Reshaping a nanobody against a clostridial TIM barrel protein

The target is a xylose isomerase-like TIM barrel domain-containing protein from a Clostridia bacterium. The site is an outer helix and the loop that follows it.

Target sequence: MSYEDQRKSVIDTLSEASKIVENAGITLILEPLNSLVNIAHKGHKGCFLNSAREGAKIIREINHKSIQLLFDIYHMQIMEGNVLSTIENNIDIISHIEGAGVPGRHELWMGELNYSNIIKRINELGYKEYFGLEYLPTVDSEKSLEMTKELLSC

Starting nanobody: QVQLQESGGGLVQAGGSLRLSCAAAGRTDDIYIMGWFRQAPGKEREFVGTMNWRNGNTYYADSVKGRFIISRDNAKNTVYLQMNSLKPEDTAVYYCAALDLNVRRGTLSVYWGQGTQVTVSS

This is the structural model for those sequences.
Amino acid sequence: MSYEDQRKSVIDTLSEASKIVENAGITLILEPLNSLVNIAHKGHKGCFLNSAREGAKIIREINHKSIQLLFDIYHMQIMEGNVLSTIENNIDIISHIEGAGVPGRHELWMGELNYSNIIKRINELGYKEYFGLEYLPTVDSEKSLEMTKELLSC
Amino acid sequence: QVQLQESGGGLVQAGGSLRLSCAAAGRTDDIYIMGWFRQAPGKEREFVGTMNWRNGNTYYADSVKGRFIISRDNAKNTVYLQMNSLKPEDTAVYYCAALDLNVRRGTLSVYWGQGTQVTVSS
Repeated sequence: MSYEDQRKSVIDTLSEASKIVENAGITLILEPLNSLVNIAHKGHKGCFLNSAREGAKIIREINHKSIQLLFDIYHMQIMEGNVLSTIENNIDIISHIEGAGVPGRHELWMGELNYSNIIKRINELGYKEYFGLEYLPTVDSEKSLEMTKELLSC
Repeated sequence: QVQLQESGGGLVQAGGSLRLSCAAAGRTDDIYIMGWFRQAPGKEREFVGTMNWRNGNTYYADSVKGRFIISRDNAKNTVYLQMNSLKPEDTAVYYCAALDLNVRRGTLSVYWGQGTQVTVSS
């Protein structure tokens, strides 16, 4: 199945599903991954949605409040970079953000990303939704969480 | 594939009651939501009510709250719509819908029945 065929199928299916979920208190979350095919009917080969910028275009084309974006900073730094600009441009459709250090998927202070600055910027944009942590601790788990909690407090 | 078959429509006087049924057949293991929509002549299809198939929670349009009740038969993959205190404005074709979601396979599908006519006379 071509990319354009998969893209059309995802849009058509999500548009139809939005009518069913909109009054049931359910939000469908689209998560770009390196191998994400969670919503596509026929997209079994794991390369369809690996770009938050493309995911945002799809969501805006559908234009329905029950379809939102999960922005995983770990995955999108690897695939696209330009993380703050992408979040800023799409904050209106992002309902979940996840983070971990890059490289290695460790604590937020590990690696190349300035999470103190990223979190501060996200807060300045008025983001009040979910921020999740999915990482592999490098020190004792309680100490790792306490250090992470202090970082998130800025 | 899921096939949906509605039944129970008909003509009823205002203030009366009807019970609609929708039986789901085929590969029904992944049904996540079942529910009811309706379309009156010259109008768009509108939400009536849904049931989350996993936890049984129900949701209704404001226009039918307190009058319509969604229930199910767990053994038969059948959703019901008990319509009480019917009004002429409830006249419509009633459609059953199912949302099929398999997270492990990453598949989402929507199915519709062919509809059953409900006519409420004054």

Both chains are numbered sequentially, without an antibody scheme. All structures and effects on binding here come from computation, not experiment.

At the start, binder I33, F37, L99, L108 and V110 cover the target helix at T13, E16, A17 and I20, and binder W112 hydrogen-bonds to E16. Binder Y32, I33, F47 and Y59 meet the target loop at N23, A24 and I26. Each mutant is built on the working design, the best so far.

Mutant 1. Predicted affinity for I33W/A98I/L108F drops sharply. Binder I33 touches target I20 and I26 before the swap, and L108 touches T13 and A17. The larger side chains may crowd these surfaces, but the mutant has no reliable pose to confirm it.

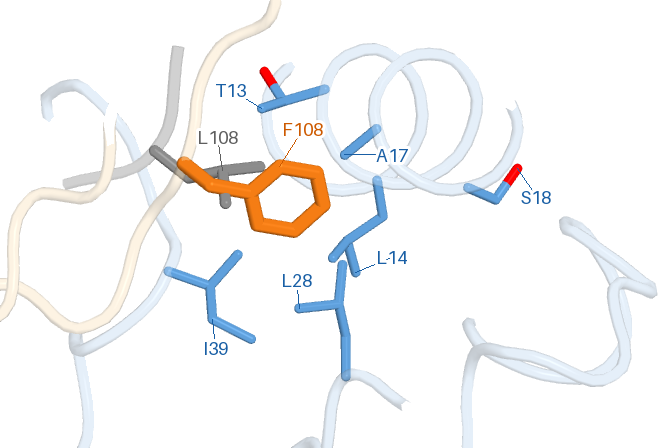
L108F on the earlier pose near target T13, L14 and A17, with the old side chain gray, the new one orange and target residues blue. In every panel, a dashed line is a polar contact in that particular model; some don't hold up in repeat predictions, and the text doesn't count them.

Mutant 2. Modelling places T107Y/L108F/V110R far below the working design, again without a dependable pose. Binder V110, which lies against target E16, A17 and I20, gives way to a long, charged side chain. L108F is common to both mutants so far, which makes it suspect, though it is never tested alone.

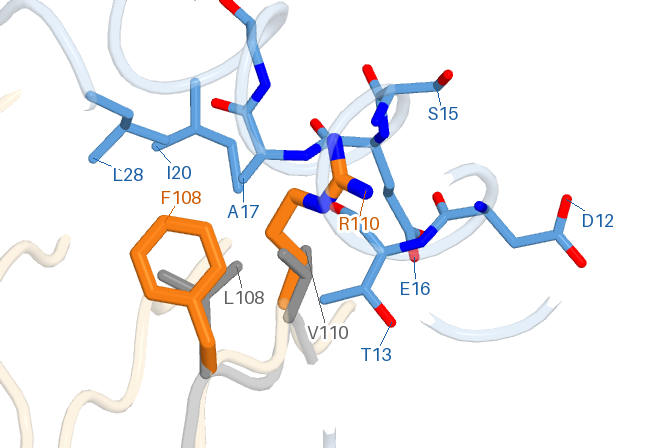
L108F and V110R on the earlier pose, beside target T13, E16, A17 and I20.

Mutant 3. For N102R/R105G/L108V, predicted affinity rises, and this becomes the working design. The pose shifts. Binder R102, where asparagine had no stable contact, forms salt bridges with target E31, E98 and E134. Binder G105 and L101 make backbone hydrogen bonds, G105 with target E31 and L49, L101 with I29. Binder V108 keeps target T13 and trades A17 for L14. Some helix contacts are lost, but CDR3 now engages a barrel strand and an acidic cluster, which probably compensates.

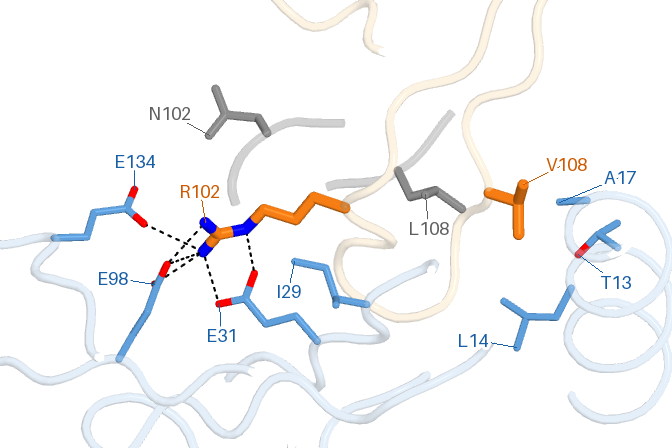
L108V and N102R, with the old binder laid onto the new pose, near target T13, L14, E31, E98 and E134.

Mutant 4. With L99P/D100E/V103I, modelled binding improves, and all three swaps are kept. Binder I103 retains its backbone bonds to target I29 and E31, while its side chain exchanges I29 for L28 and stays against L14 and L30. Binder position 99 moves from target L28 to I20, and E100, like the aspartate, only grazes L28. A snugger hydrophobic fit is plausible, though no single swap can be credited.

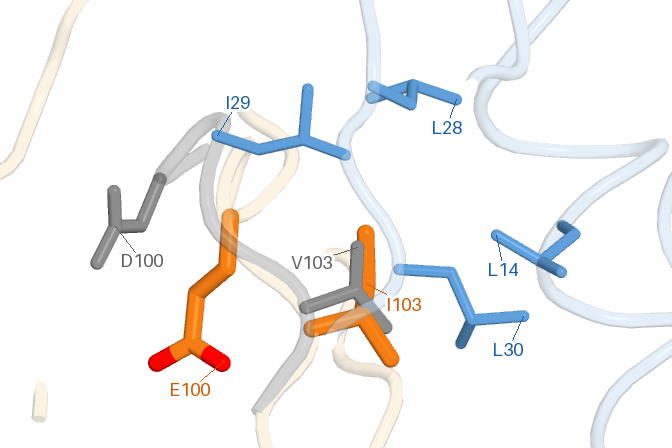
V103I and D100E beside target L14, L28, I29 and L30.

Mutant 5. Predicted affinity for I33V goes up, and the swap is carried forward. This CDR1 residue keeps target I20 and I26 but releases V21. The gain belongs to this swap alone, yet the contacts do not explain it; perhaps the shorter side chain fits more easily.

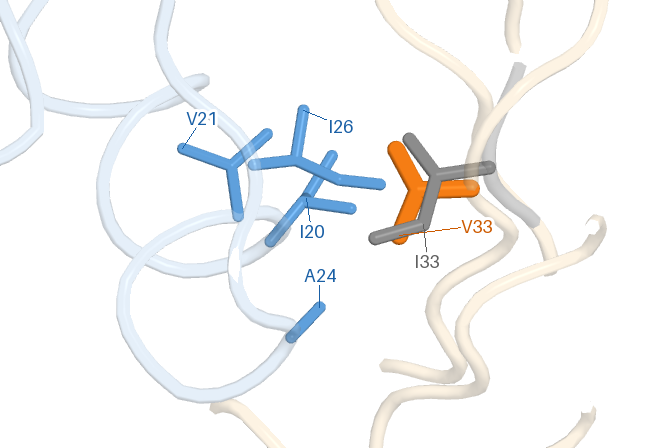
I33V among target I20, V21, A24 and I26.

Mutant 6. Y32A/R102S/I103V/G105R is predicted to fall far short of the working design and yields no trustworthy pose. Serine cannot reproduce binder R102's salt bridges, and arginine adds bulk where binder G105 brings its backbone against target E31 and L49. The four effects cannot be separated.

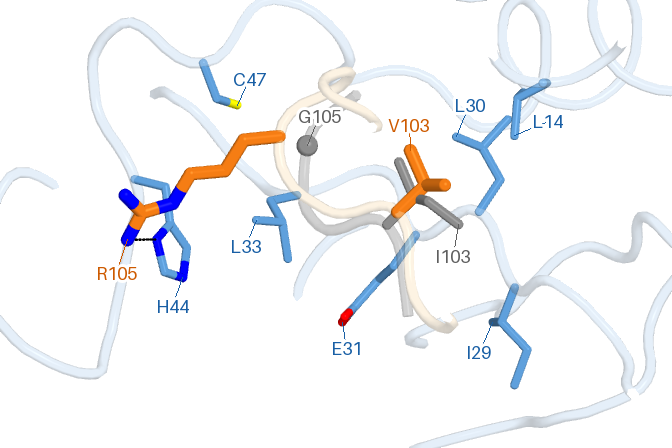
I103V and G105R near target L14, L30, E31 and C47.

Mutant 7. For Y59V/P99M/G106A, expected affinity falls steeply, and the complex cannot be modelled with confidence. The swaps alter binder Y59's contact with target N23, P99's with I20, and a glycine that skims L30, E31, F48 and L49. Losing both proline and glycine may change the shape of CDR3.

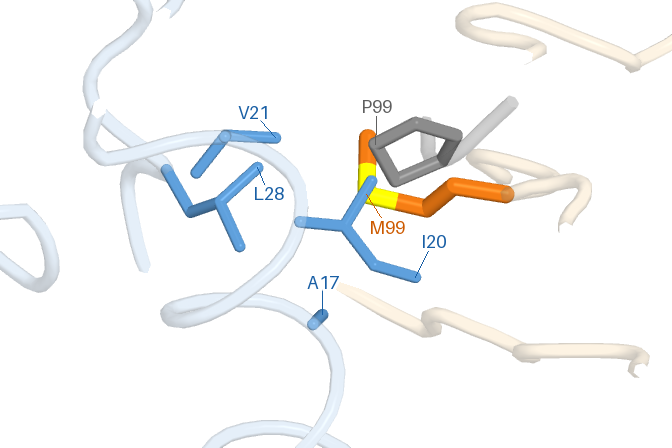
P99M beside target A17, I20, V21 and L28.

Mutant 8. With Y32I/T50R/N52K/G105Y, modelled binding deteriorates greatly. Binder R50 and K52 still hydrogen-bond to the target loop's backbone, while I32 has no lasting contact. Binder Y105 touches target C47 but lacks glycine's backbone bonds to E31 and L49, and binder L101 and I103 each lose a hydrophobic contact. The tyrosine may be prying CDR3 away.

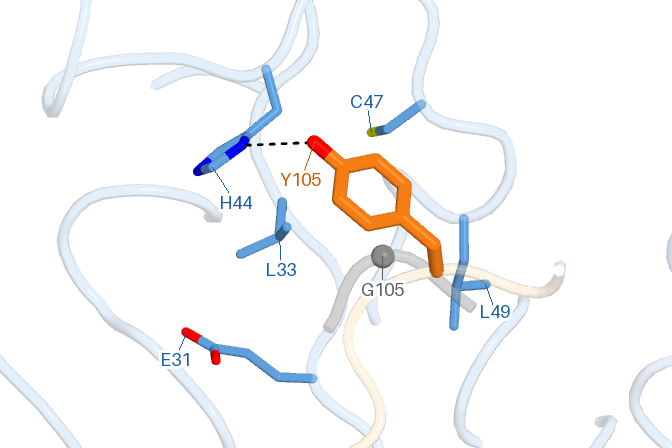
G105Y near target E31, L33, H44, C47 and L49.

Mutant 9. Predicted affinity for P99Y/R104I/G105L goes far down, with no credible pose. Binder R104 forms salt bridges with target E31 and E134 in the working design, which isoleucine cannot do. The other two swaps put large side chains at compact CDR3 positions.

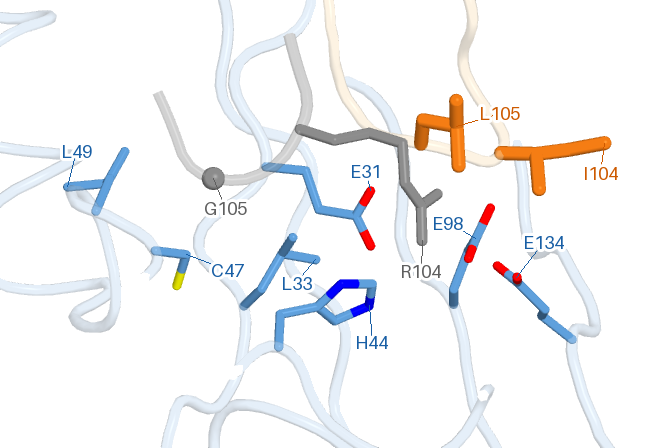
R104I and G105L on the earlier pose, near target E31, L33, L49 and E134.

Mutant 10. The calculation puts D29L/P99L/I103V/G105R well below the working design. Binder position 29 stays out of contact, and L99 meets target A17 and V21 instead of I20. The pose shifts, and binder residues 103 and 105 lose their hold on the target, backbone bonds included. Valine makes those bonds in mutant 3, so arginine at 105 is the likelier cause.

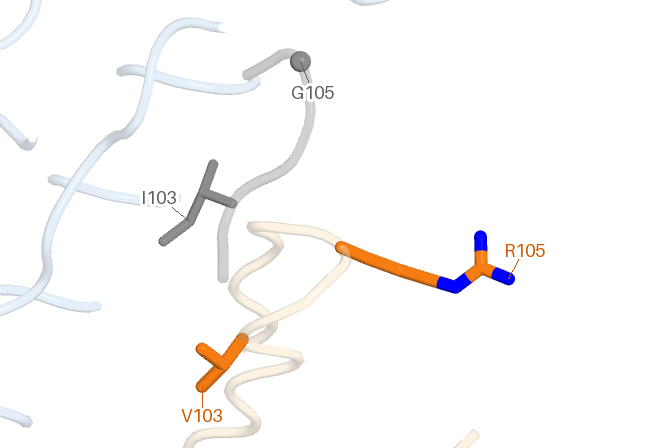
G105R and I103V, with the old binder laid onto the new pose and no target residue close enough to draw.

Mutant 11. For N52D/R54D/R102N/I103A, predicted affinity stays about level, and the working design is retained. Binder D52 loses the hydrogen bond to target A24, and position 54 remains out of contact. Binder N102 hydrogen-bonds to target E31 in place of the salt bridges. Binder A103 gives up target L14 and L28 but keeps its backbone bonds. New contacts, including binder W112 with target E16, may compensate. The backbone pairing appears to matter more than these side chains.

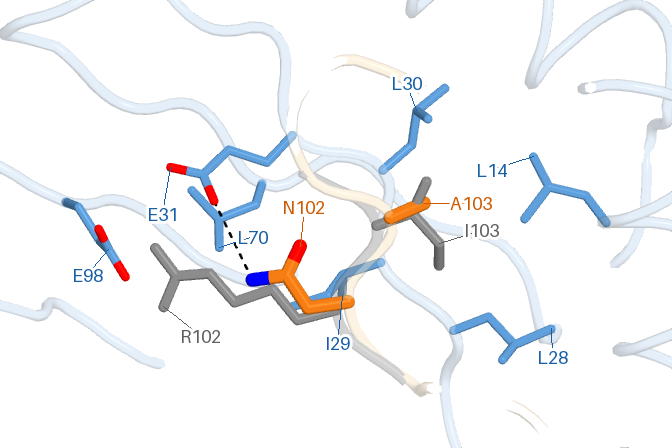
I103A and R102N near target L14, L28, L30, E31 and E98.

Mutant 12. With R102K/R104A/G106E, binding is expected to weaken severely. Binder K102 still pairs with target E31 and E98, but A104 forms no salt bridges, leaving target E134 without either partner. Binder E106 brushes only target C47 and brings negative charge toward an acidic region. Since mutant 11 tolerates losing R102, the swaps at 104 and 106 are more suspect.

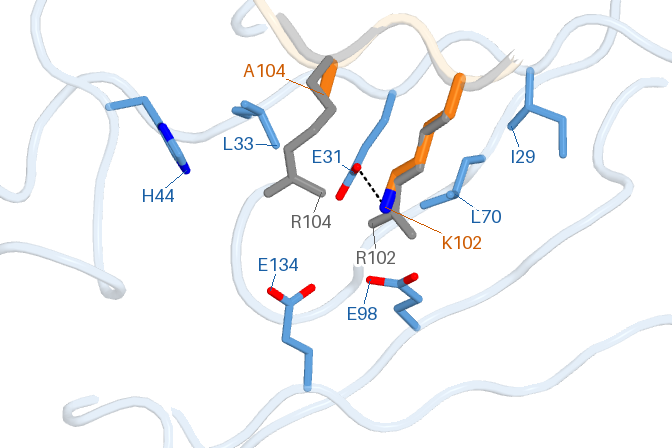
R102K and R104A near target E31, L33, E98 and E134.

Mutant 13. Predicted affinity for E100S goes down. Either binder side chain only grazes target L28, so direct contacts do not explain the loss. The glutamate may help by supporting the conformation of CDR3.

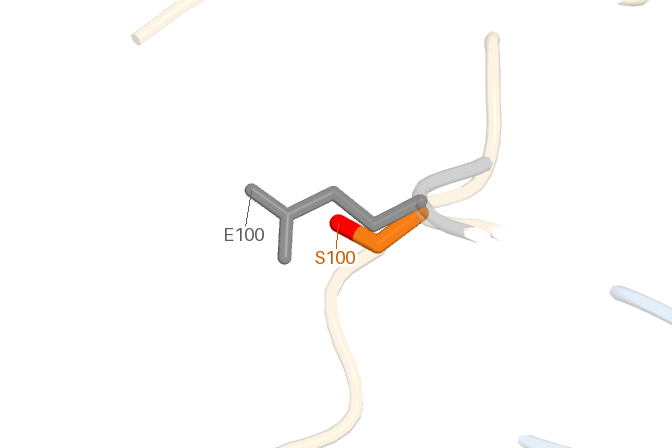
E100S, with no target residue close enough to draw.

Mutant 14. Modelling places T50V/W53L/R54I/L101I above the working design, which it replaces. Binder V50 exchanges a hydrogen bond to target I20's backbone for contact with N23 and A24. Binder I101 keeps target I26 and its backbone bond to I29, and adds L28. Binder A97 and P99 gain helix contacts, while positions 53 and 54 stay off the interface. Better nonpolar packing probably underlies the gain.

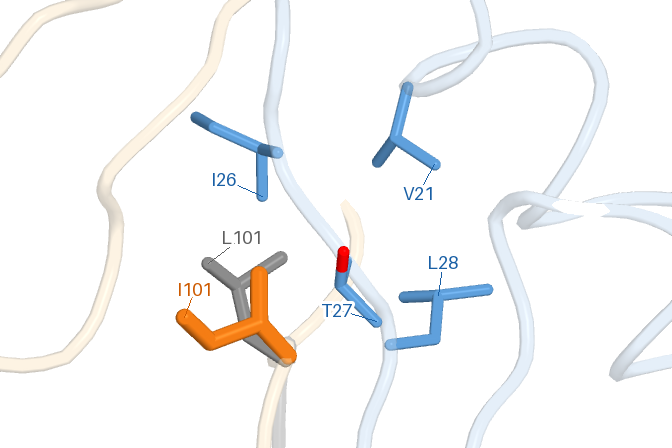
L101I beside target V21, I26, T27 and L28.

Mutant 15. For Y59K/I101R/R104N/G106S, predicted affinity falls heavily. Binder K59 adds a hydrogen bond to target N23, but R101 loses the hydrophobic contacts with I26 and L28, and N104 loses the salt bridges to E31 and E134. Binder S106 only skims target C47 and F48, and G105 loses a backbone bond to F48. These losses probably outweigh the new bond.

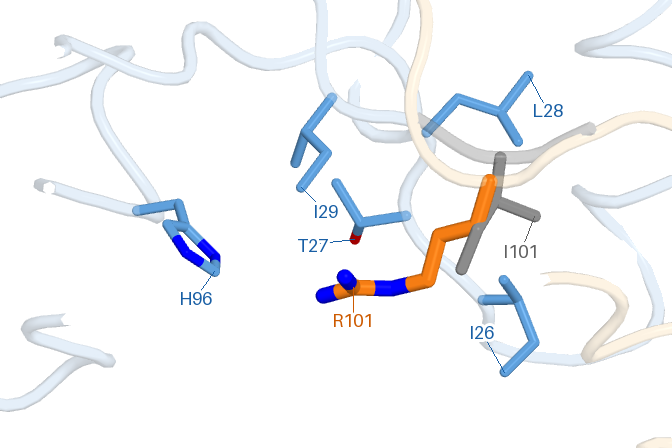
I101R beside target I26, T27, L28 and I29.

The best design is mutant 14, which is predicted to bind far better than the start and has a confidently modelled interface.

Final sequence: QVQLQESGGGLVQAGGSLRLSCAAAGRTDDIYVMGWFRQAPGKEREFVGVMNLINGNTYYADSVKGRFIISRDNAKNTVYLQMNSLKPEDTAVYYCAAPEIRIRGGTVSVYWGQGTQVTVSS

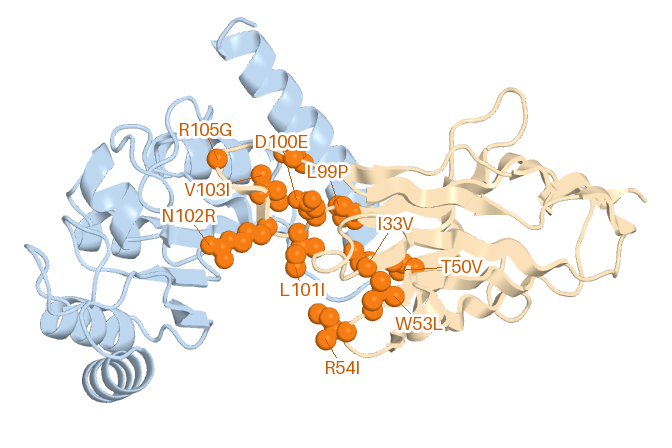
The final complex, with the target pale blue, the binder pale orange and side chains that differ from the start as orange spheres.

The predictions favor a CDR3 whose backbone, at binder positions 101, 103 and 105, pairs with target I29, E31, F48 and L49. Around it they favor modest nonpolar side chains: binder P99, I101, I103, V108 and V110 against the target helix and strand, and V33 and V50 against the connecting loop. Binder R102 and R104 complement the target's glutamate cluster, although asparagine at 102 and alanine at 103 are tolerated in one combination. Glutamate is preferred to serine at binder 100, for reasons the contacts leave open.

The predictions argue against replacing binder P99, R104, G105 or G106, and against phenylalanine at 108. Every mutant that does so fares far worse, but each carries other swaps, so these warnings remain inferences.